# Mutating a minibinder against a Veillonellaceae conserved domain protein

The target is a conserved domain protein from Veillonellaceae.

Target sequence: MISLRQIANTMVEVLQQEIPEVIWQANVMGAQWPKILTGFICCDSIDYTVIAKDRLSGTARFTIEIIHPAPKEETPDIHVIEDYAQKVHKVLLSPWRGQDGTPLDAKVERIQFATPAGINTIGLAILQVQVII

Starting minibinder: MPIHEIGGRFYIFVRDPEDGVRYFLRFPSRELAEEYLDVIAELGDIDDPEAVRRVRRELRALINKGDLTPEQLIEALRAMIEALREQQ

Co-folded model of the target and the binder:
């Protein structure tokens, strides 16, 4: 059975291959303020569901954060963040597999954009992702 | 320090007073973010500036390493503060 850490690392590998201009990292609770476009993959939870007989299916929930730092006190270009959020969505629609060859079914449930109040130099996109395992 | 709610997550944006480096912390609930702030405020009660700097450096190293859950980070901070208080 593929672990949550392996799923996160697989996402990093896939995104780094498909979107190489972004720095991708997984499983960080916090980080230094990025100086270039950076994406973080965070495992939020896993829920198990009895699906048949004595079998369990897992729904792992991940958050993908894309941080666009604007240079020198400028407001981030929201179109850049929107474009990368859509690129990530498109990459995740393609099938991908765990280390053991198990197919991973990813679904982007929500994309939210934000600029934190009082901090005008960061653009943030948040993708909420389910992975069935 | 204000807690920013973004996308159902709770962020604290920090500027390290020693070197000015900015970083963020992300919590799954407001309660955990508030607990972190309460515990970090206890560090401000320690009247030993060198010891406080050592704790802040260790805390930042734990954050950058990224291996801890928010609960584990808070407990590690508590343990460091307790160790300082026991040196009295």
């Amino acid at each position: 059975m593929i672990s949550l850490r392996q799923i996160a690392n697989t996402m990093v590998e896939v995104l780094q291959q498909e979107i190489p201009e972004v720095i991708w990292q997984a499983n960080v609770m916090g980080a230094q303020w990025p100086k270039i476009l950076t994406g973080f993959i965070c495992c939020d939870s896993i829920d198990y569901t009895v699906i048949a007989k004595d079998r369990l299916s897992g729904t792992a929930r991940f958050t993908i954060e894309i941080i666009h730092p604007a240079p020198k006190e400028e407001t981030p270009d929201i179109h850049v963040i929107e474009d990368y959020a859509q690129k990530v969505h498109k990459v995740l629609l393609s099938p991908w597999r765990g280390q053991d060859g198990t197919p991973l079914d990813a679904k982007v449930e929500r994309i939210q954009f934000a600029t934190p109040a009082g901090i005008n130099t960061i653009g943030l996109a948040i993708l909420q992702v389910q992975v069935i395992i | 320090m204000p807690i920013h709610e973004i996308g159902g997550r709770f962020y604290i944006f920090v500027r390290d007073p020693e070197d000015g480096v900015r970083y963020f912390l992300r919590f799954p609930s407001r309660e955990l973010a508030e607990e972190y702030l309460d515990v970090i405020a206890e560090l401000g009660d320690i009247d030993d500036p060198e010891a406080v700097r050592r704790v802040r450096r260790e805390l930042r190293a734990l954050i950058n390493k990224g291996d801890l859950t928010p609960e584990q980070l808070i407990e590690a901070l508590r343990a460091m503060i307790e160790a300082l208080r026991e040196q009295q």

All structures and outcomes here come from computed predictions, with no measurement of binding behind them.

## Helix 3 and the first two strands

What happens with L to F at position 73, in the binder's third helix?

Prediction: The modelled interface improves greatly. Both side chains rest against the target's M29, but an aromatic ring probably offers methionine a broader surface. The binder's second helix also gains hydrogen bonds, from the I63 backbone to the backbone of target M29 and G30, and from N64 to target Q25. This design becomes the current lead.

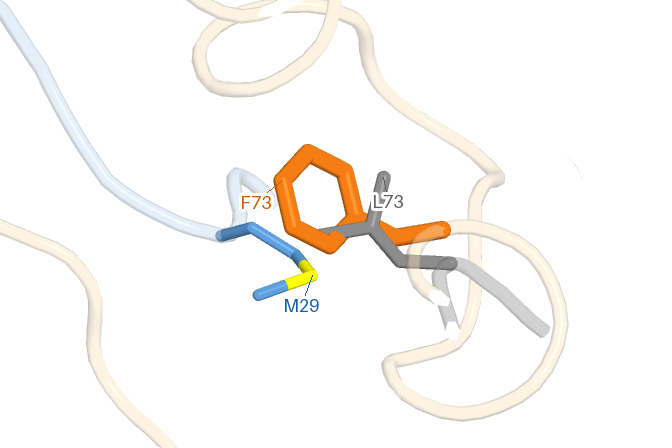
L to F at position 73 beside target M29, with the old side chain gray, the new one orange and the target blue. Here and below, any dashes link polar atoms that lie close in one sampled model; some don't hold up in repeat predictions, and the text doesn't count them.

How does I to M at position 6, in the first strand, fare?

Prediction: The mutation is expected to be harmful. Isoleucine touches the target's hydrophobic L124 and I126, while the unbranched methionine keeps L124 and trades I126 for P116. The new helix 2 hydrogen bonds disappear too, which may matter more than the local exchange. The current lead stays.

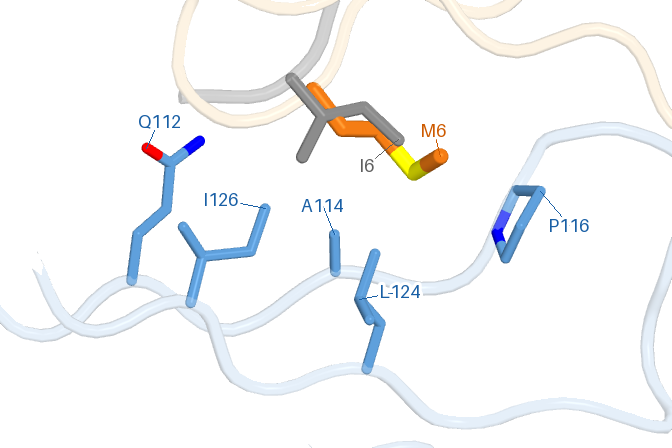
I to M at position 6, with target A114, P116, L124 and I126.

What about R to T at position 9, in the second strand, together with F to L at position 73?

Prediction: The pair is very damaging in the model, which can no longer place the binder reliably. Threonine is short and neutral, so it cannot replace arginine's salt bridge to target D44, and leucine undoes the earlier gain beside target M29. Both plausibly contribute, and neither is kept.

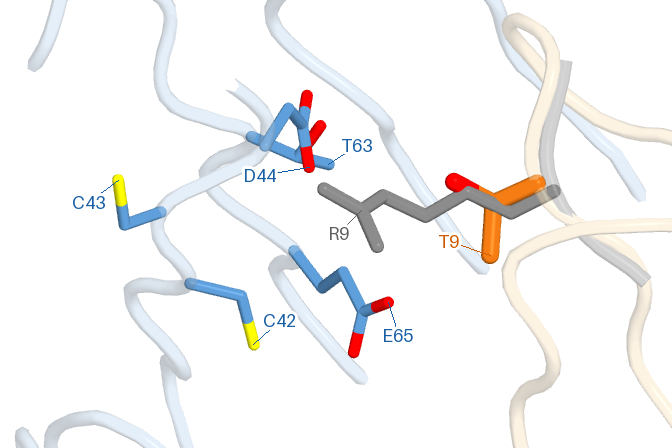
R to T at position 9, with target C42, D44, T63 and E65.

And R to K at position 9?

Prediction: The modelled interface deteriorates. Lysine preserves the salt bridge to target D44 and adds contact with target T63, so the local chemistry does not explain the decline. Farther away, binder I63 and N64 lose the hydrogen bonds they had gained. Arginine remains in the current lead.

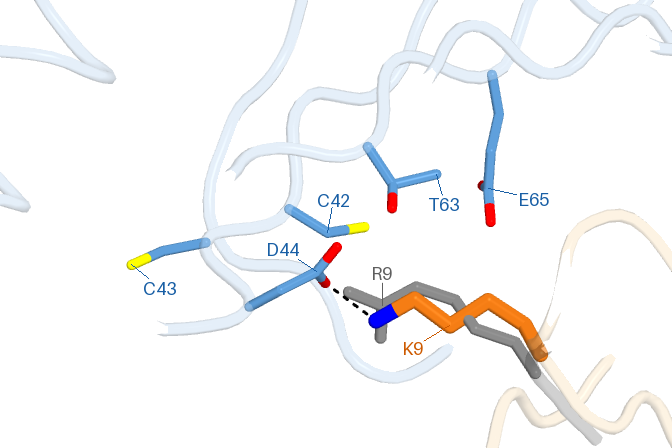
R to K at position 9, with target C42, D44, T63 and E65.

## Strand 3 and helix 2

What does Y to F at position 23, in the third strand, do?

Prediction: Removing the hydroxyl is predicted to be harmful. Tyrosine only grazes target A31, Q32 and W33, whereas phenylalanine settles against Q32. That closer contact comes with the loss of helix 2 hydrogen bonds to target Q25, M29 and G30, which may outweigh it. Tyrosine stays.

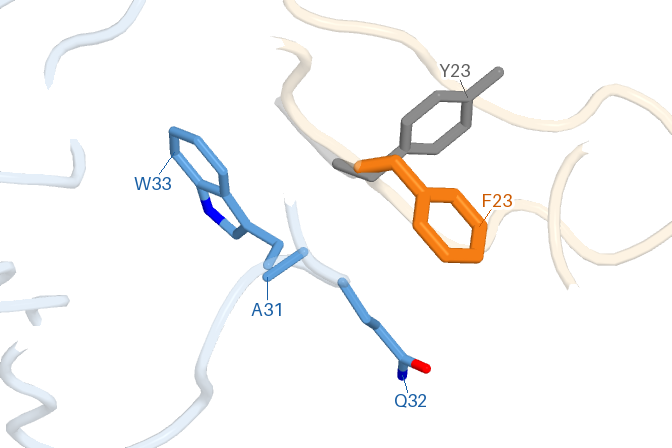
Y to F at position 23, with target A31, Q32 and W33.

Next door, what follows from R to H at position 22?

Prediction: Histidine is damaging to the modelled interface. Either residue lies against target W33 and makes a backbone hydrogen bond with it. Binder I6, F24 and L25 pick up contacts, but the same helix 2 bonds go missing. Nothing at position 22 itself clearly accounts for the result, and the mutation is dropped.

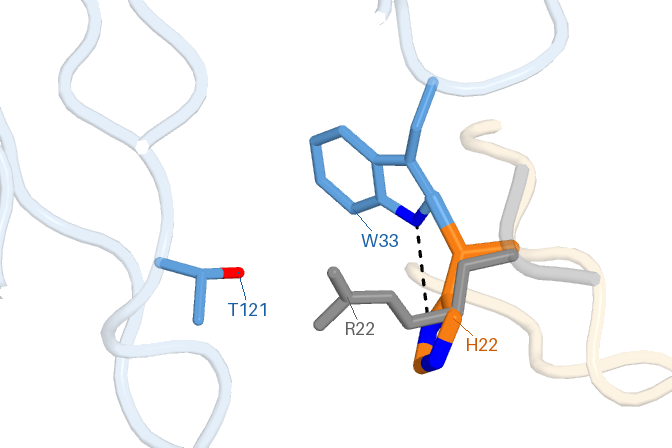
R to H at position 22, with target W33 and T121.

How does the second helix respond to N to K at position 64?

Prediction: The computed interface deteriorates. Asparagine hydrogen bonds to target Q25 and the target's G30 backbone, while lysine finds no lasting partner. The neighboring binder I63 loses its backbone bonds as well. A short amide that can both donate and accept hydrogen bonds seems to fit here better than a long, charged chain, and N64 is retained.

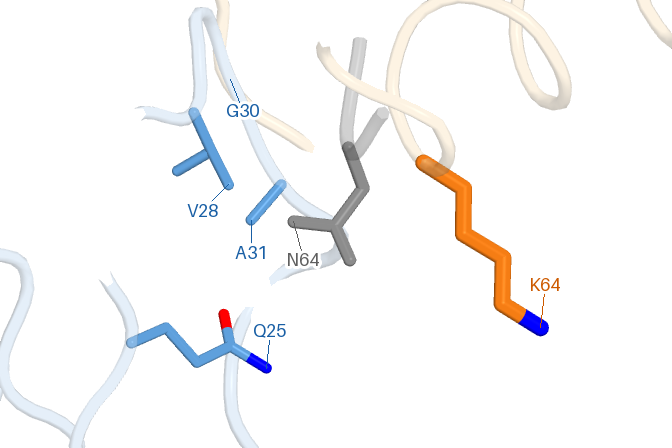
N to K at position 64, with target Q25, V28, G30 and A31.

What comes of L to I at position 25, in the third strand?

Prediction: This mutation is predicted to be helpful. Both residues only brush target M29 and G30, but the adjacent binder R26 now leans against M29. Isoleucine branches close to the backbone and favors strand geometry, so it may help indirectly by steadying its neighbors. The design takes over as the current lead.

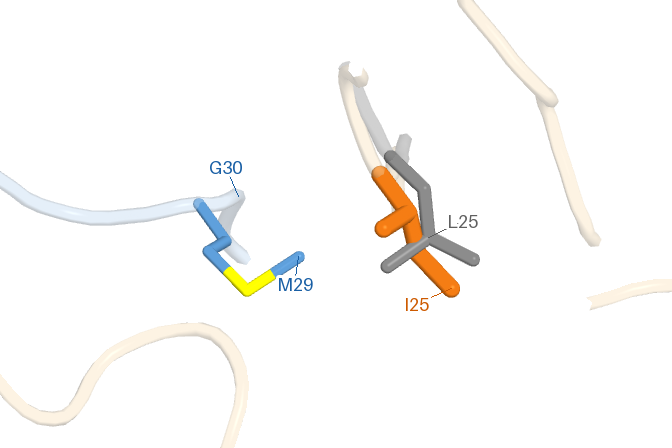
L to I at position 25, with target M29 and G30.

## The helices, their connecting loop and strands 1 and 2

What is the effect of P to Y at position 70, in the third helix?

Prediction: Tyrosine is expected to be tolerated, with no clear gain. It makes fuller contact with target M29 than proline does, and binder H4 gains contact with target P116. However, binder F27 loses its hold on M29, so the changes may cancel. The current lead keeps proline.

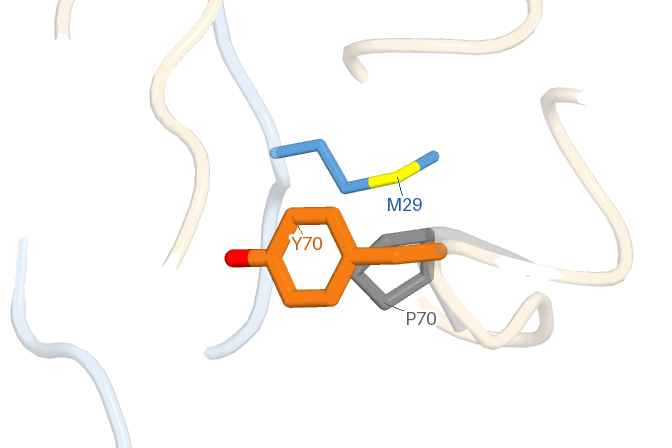
P to Y at position 70, beside target M29.

How about N to H at position 64?

Prediction: The swap is predicted to be damaging. Histidine rests against target A31 but forfeits asparagine's hydrogen bonds to target Q25 and G30. Together with the lysine result, this suggests that the site depends on the reach and geometry of the amide, and that polarity alone is not enough. Asparagine stays.

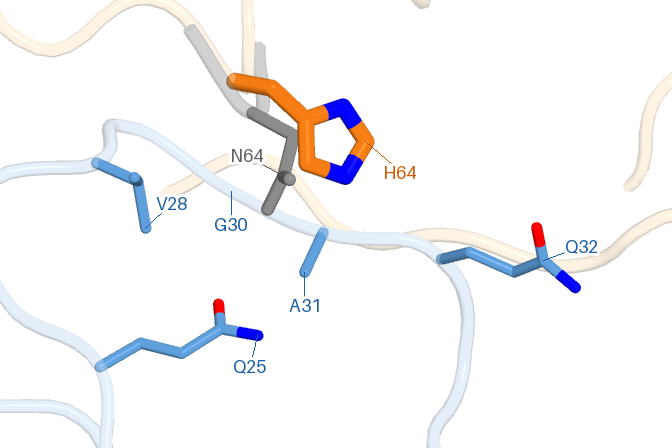
N to H at position 64, with target Q25, G30 and A31.

What happens with L to M at position 68, in the loop between helices 2 and 3?

Prediction: The modelled interface is essentially unchanged. Leucine and methionine both sit at the fringe of target M29, so exchanging these similarly sized hydrophobic residues probably has little to act on. The mutation is not carried forward.

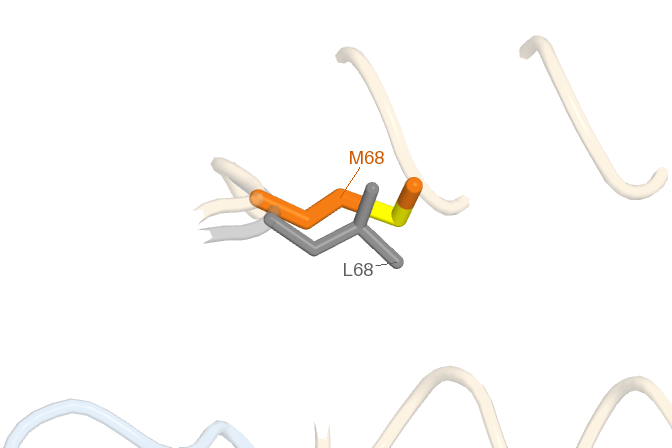
L to M at position 68, with no target residue near enough to be drawn.

What if I to M at position 6 is combined with R to K at position 9?

Prediction: Together they are predicted to be advantageous. Methionine keeps target P116, leaves L124 and I126, and reaches A114. Lysine maintains the salt bridge to target D44 while exchanging contact with target C42 for T63. Binder H4 also gains contact with target P116.

Each mutation is harmful alone in the earlier models, where the helix 2 bonds are lost, but here those bonds survive. The difference could come from the pairing or from the I25 now present, so neither mutation can take the credit. Both enter the current lead.

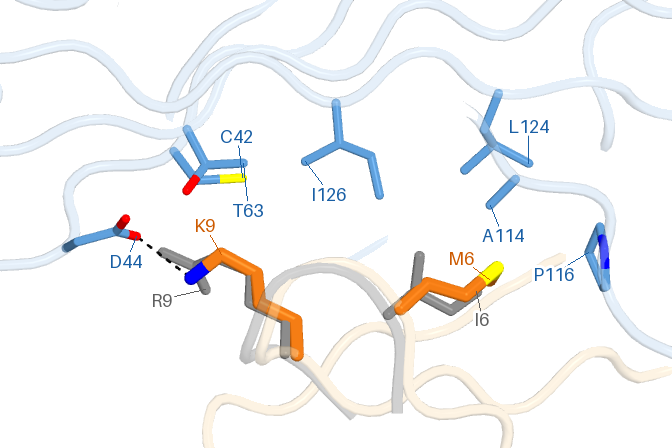
I to M at position 6 and R to K at position 9, with target D44, T63, A114 and P116 among the residues drawn.

## Strand 3, along the target's V28 to W33 stretch

What does R to D at position 26 do?

Prediction: The modelled interface deteriorates sharply, leaving no dependable bound arrangement. Arginine forms a salt bridge with target E65, hydrogen bonds to the target's backbone at V28 and M29, and lies against M29 and C42. Aspartate lacks that reach and would bring a negative charge toward E65. The current lead is unchanged.

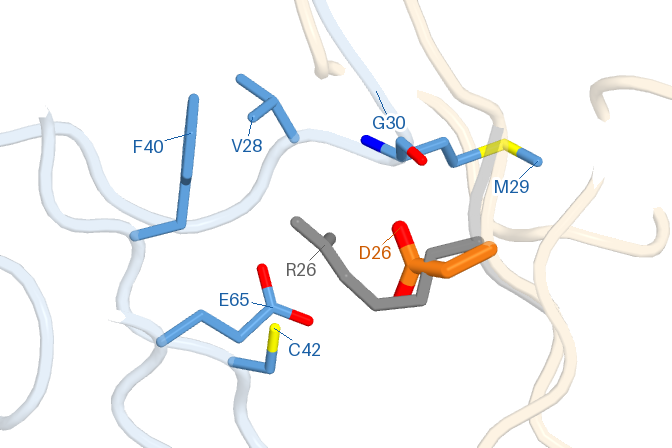
R to D at position 26, laid onto the earlier design's pose, with target V28, M29, C42 and E65.

How does Y to N at position 23 turn out?

Prediction: Asparagine is expected to be harmful. Unlike the loosely touching tyrosine, it contacts target A31 and Q32 and hydrogen bonds to the Q32 backbone, while its own backbone bonds to target W33. These additions do not explain the decline. Since phenylalanine also falls short, tyrosine may have a role in supporting the binder itself, and it is kept.

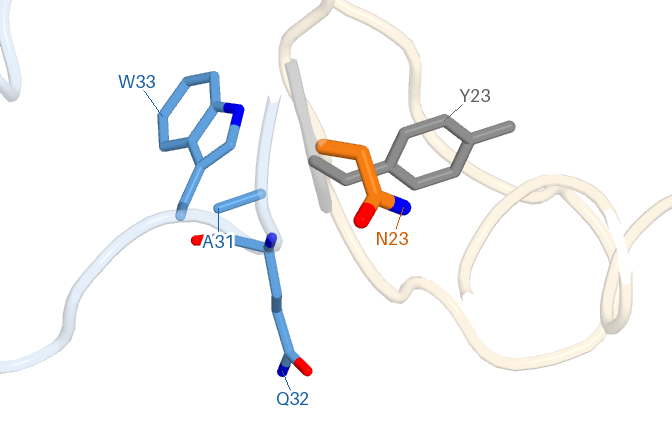
Y to N at position 23, with target A31, Q32 and W33.

What about F to S at position 27?

Prediction: Serine is damaging in the model. Phenylalanine covers part of target M29, while the small, polar serine has no persistent contact with the target. A new salt bridge from binder D67 to target R5 apparently cannot make up for the lost hydrophobic surface. F27 stays.

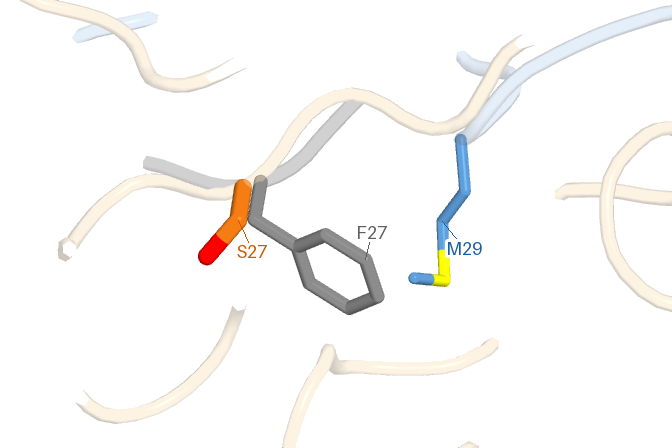
F to S at position 27, beside target M29.

And R to L at position 26?

Prediction: Leucine is predicted to be severely harmful, and the binder has no reliable placement on the target. It could supply hydrophobic contact, but neither the salt bridge to target E65 nor a side-chain hydrogen bond to target V28. Because a neutral residue fares badly just as aspartate does, losing arginine's own interactions is the likely shared cause. The mutation is rejected.

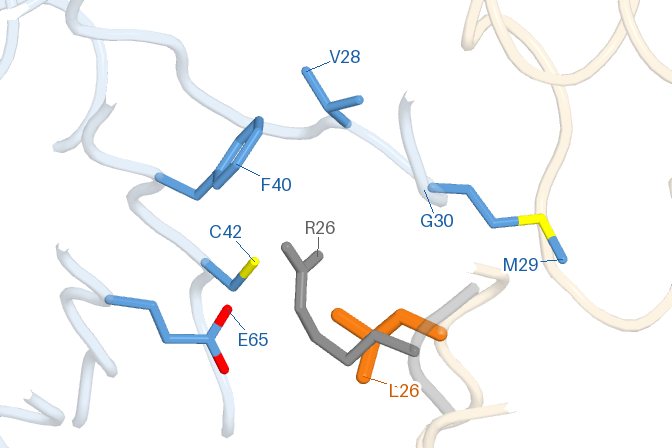
R to L at position 26, laid onto the earlier design's pose, with target V28, M29, C42 and E65.

## The whole interface

The best design carries L to F at position 73, L to I at position 25, I to M at position 6 and R to K at position 9. Its interface is confidently predicted and greatly improved over the start.

Final minibinder: MPIHEMGGKFYIFVRDPEDGVRYFIRFPSRELAEEYLDVIAELGDIDDPEAVRRVRRELRALINKGDLTPEQFIEALRAMIEALREQQ

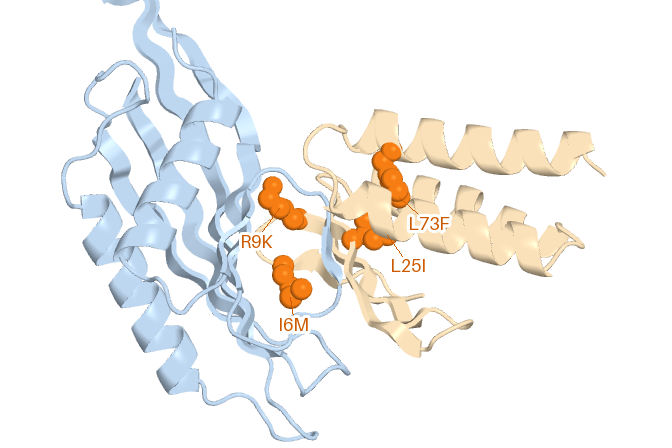
The final complex, with the target pale blue, the binder pale orange and the mutated side chains as orange spheres.

The predictions favor a binder whose third strand pairs with the target's backbone, through binder R22, F24 and R26. Arginine is preferred at position 22 and tyrosine at 23, while branched isoleucine suits position 25. Target M29 wants hydrophobic cover, especially from binder F27 and F73. Beside it, helix 2 contributes backbone bonds from I63 and a short amide at position 64.

The target's acidic residues call for long, positive side chains: arginine at binder position 26 for E65, and arginine or lysine at position 9 for D44. Binder position 6 offers a hydrophobic side chain to the patch around target P116. Methionine there and lysine at 9 are favored only as a pair, in a design that also has I25.

The models argue against removing R26, shrinking F27 to a small polar residue, or replacing N64 with lysine or histidine. They also warn against mutations that gain a local contact while loosening helix 2 from the target.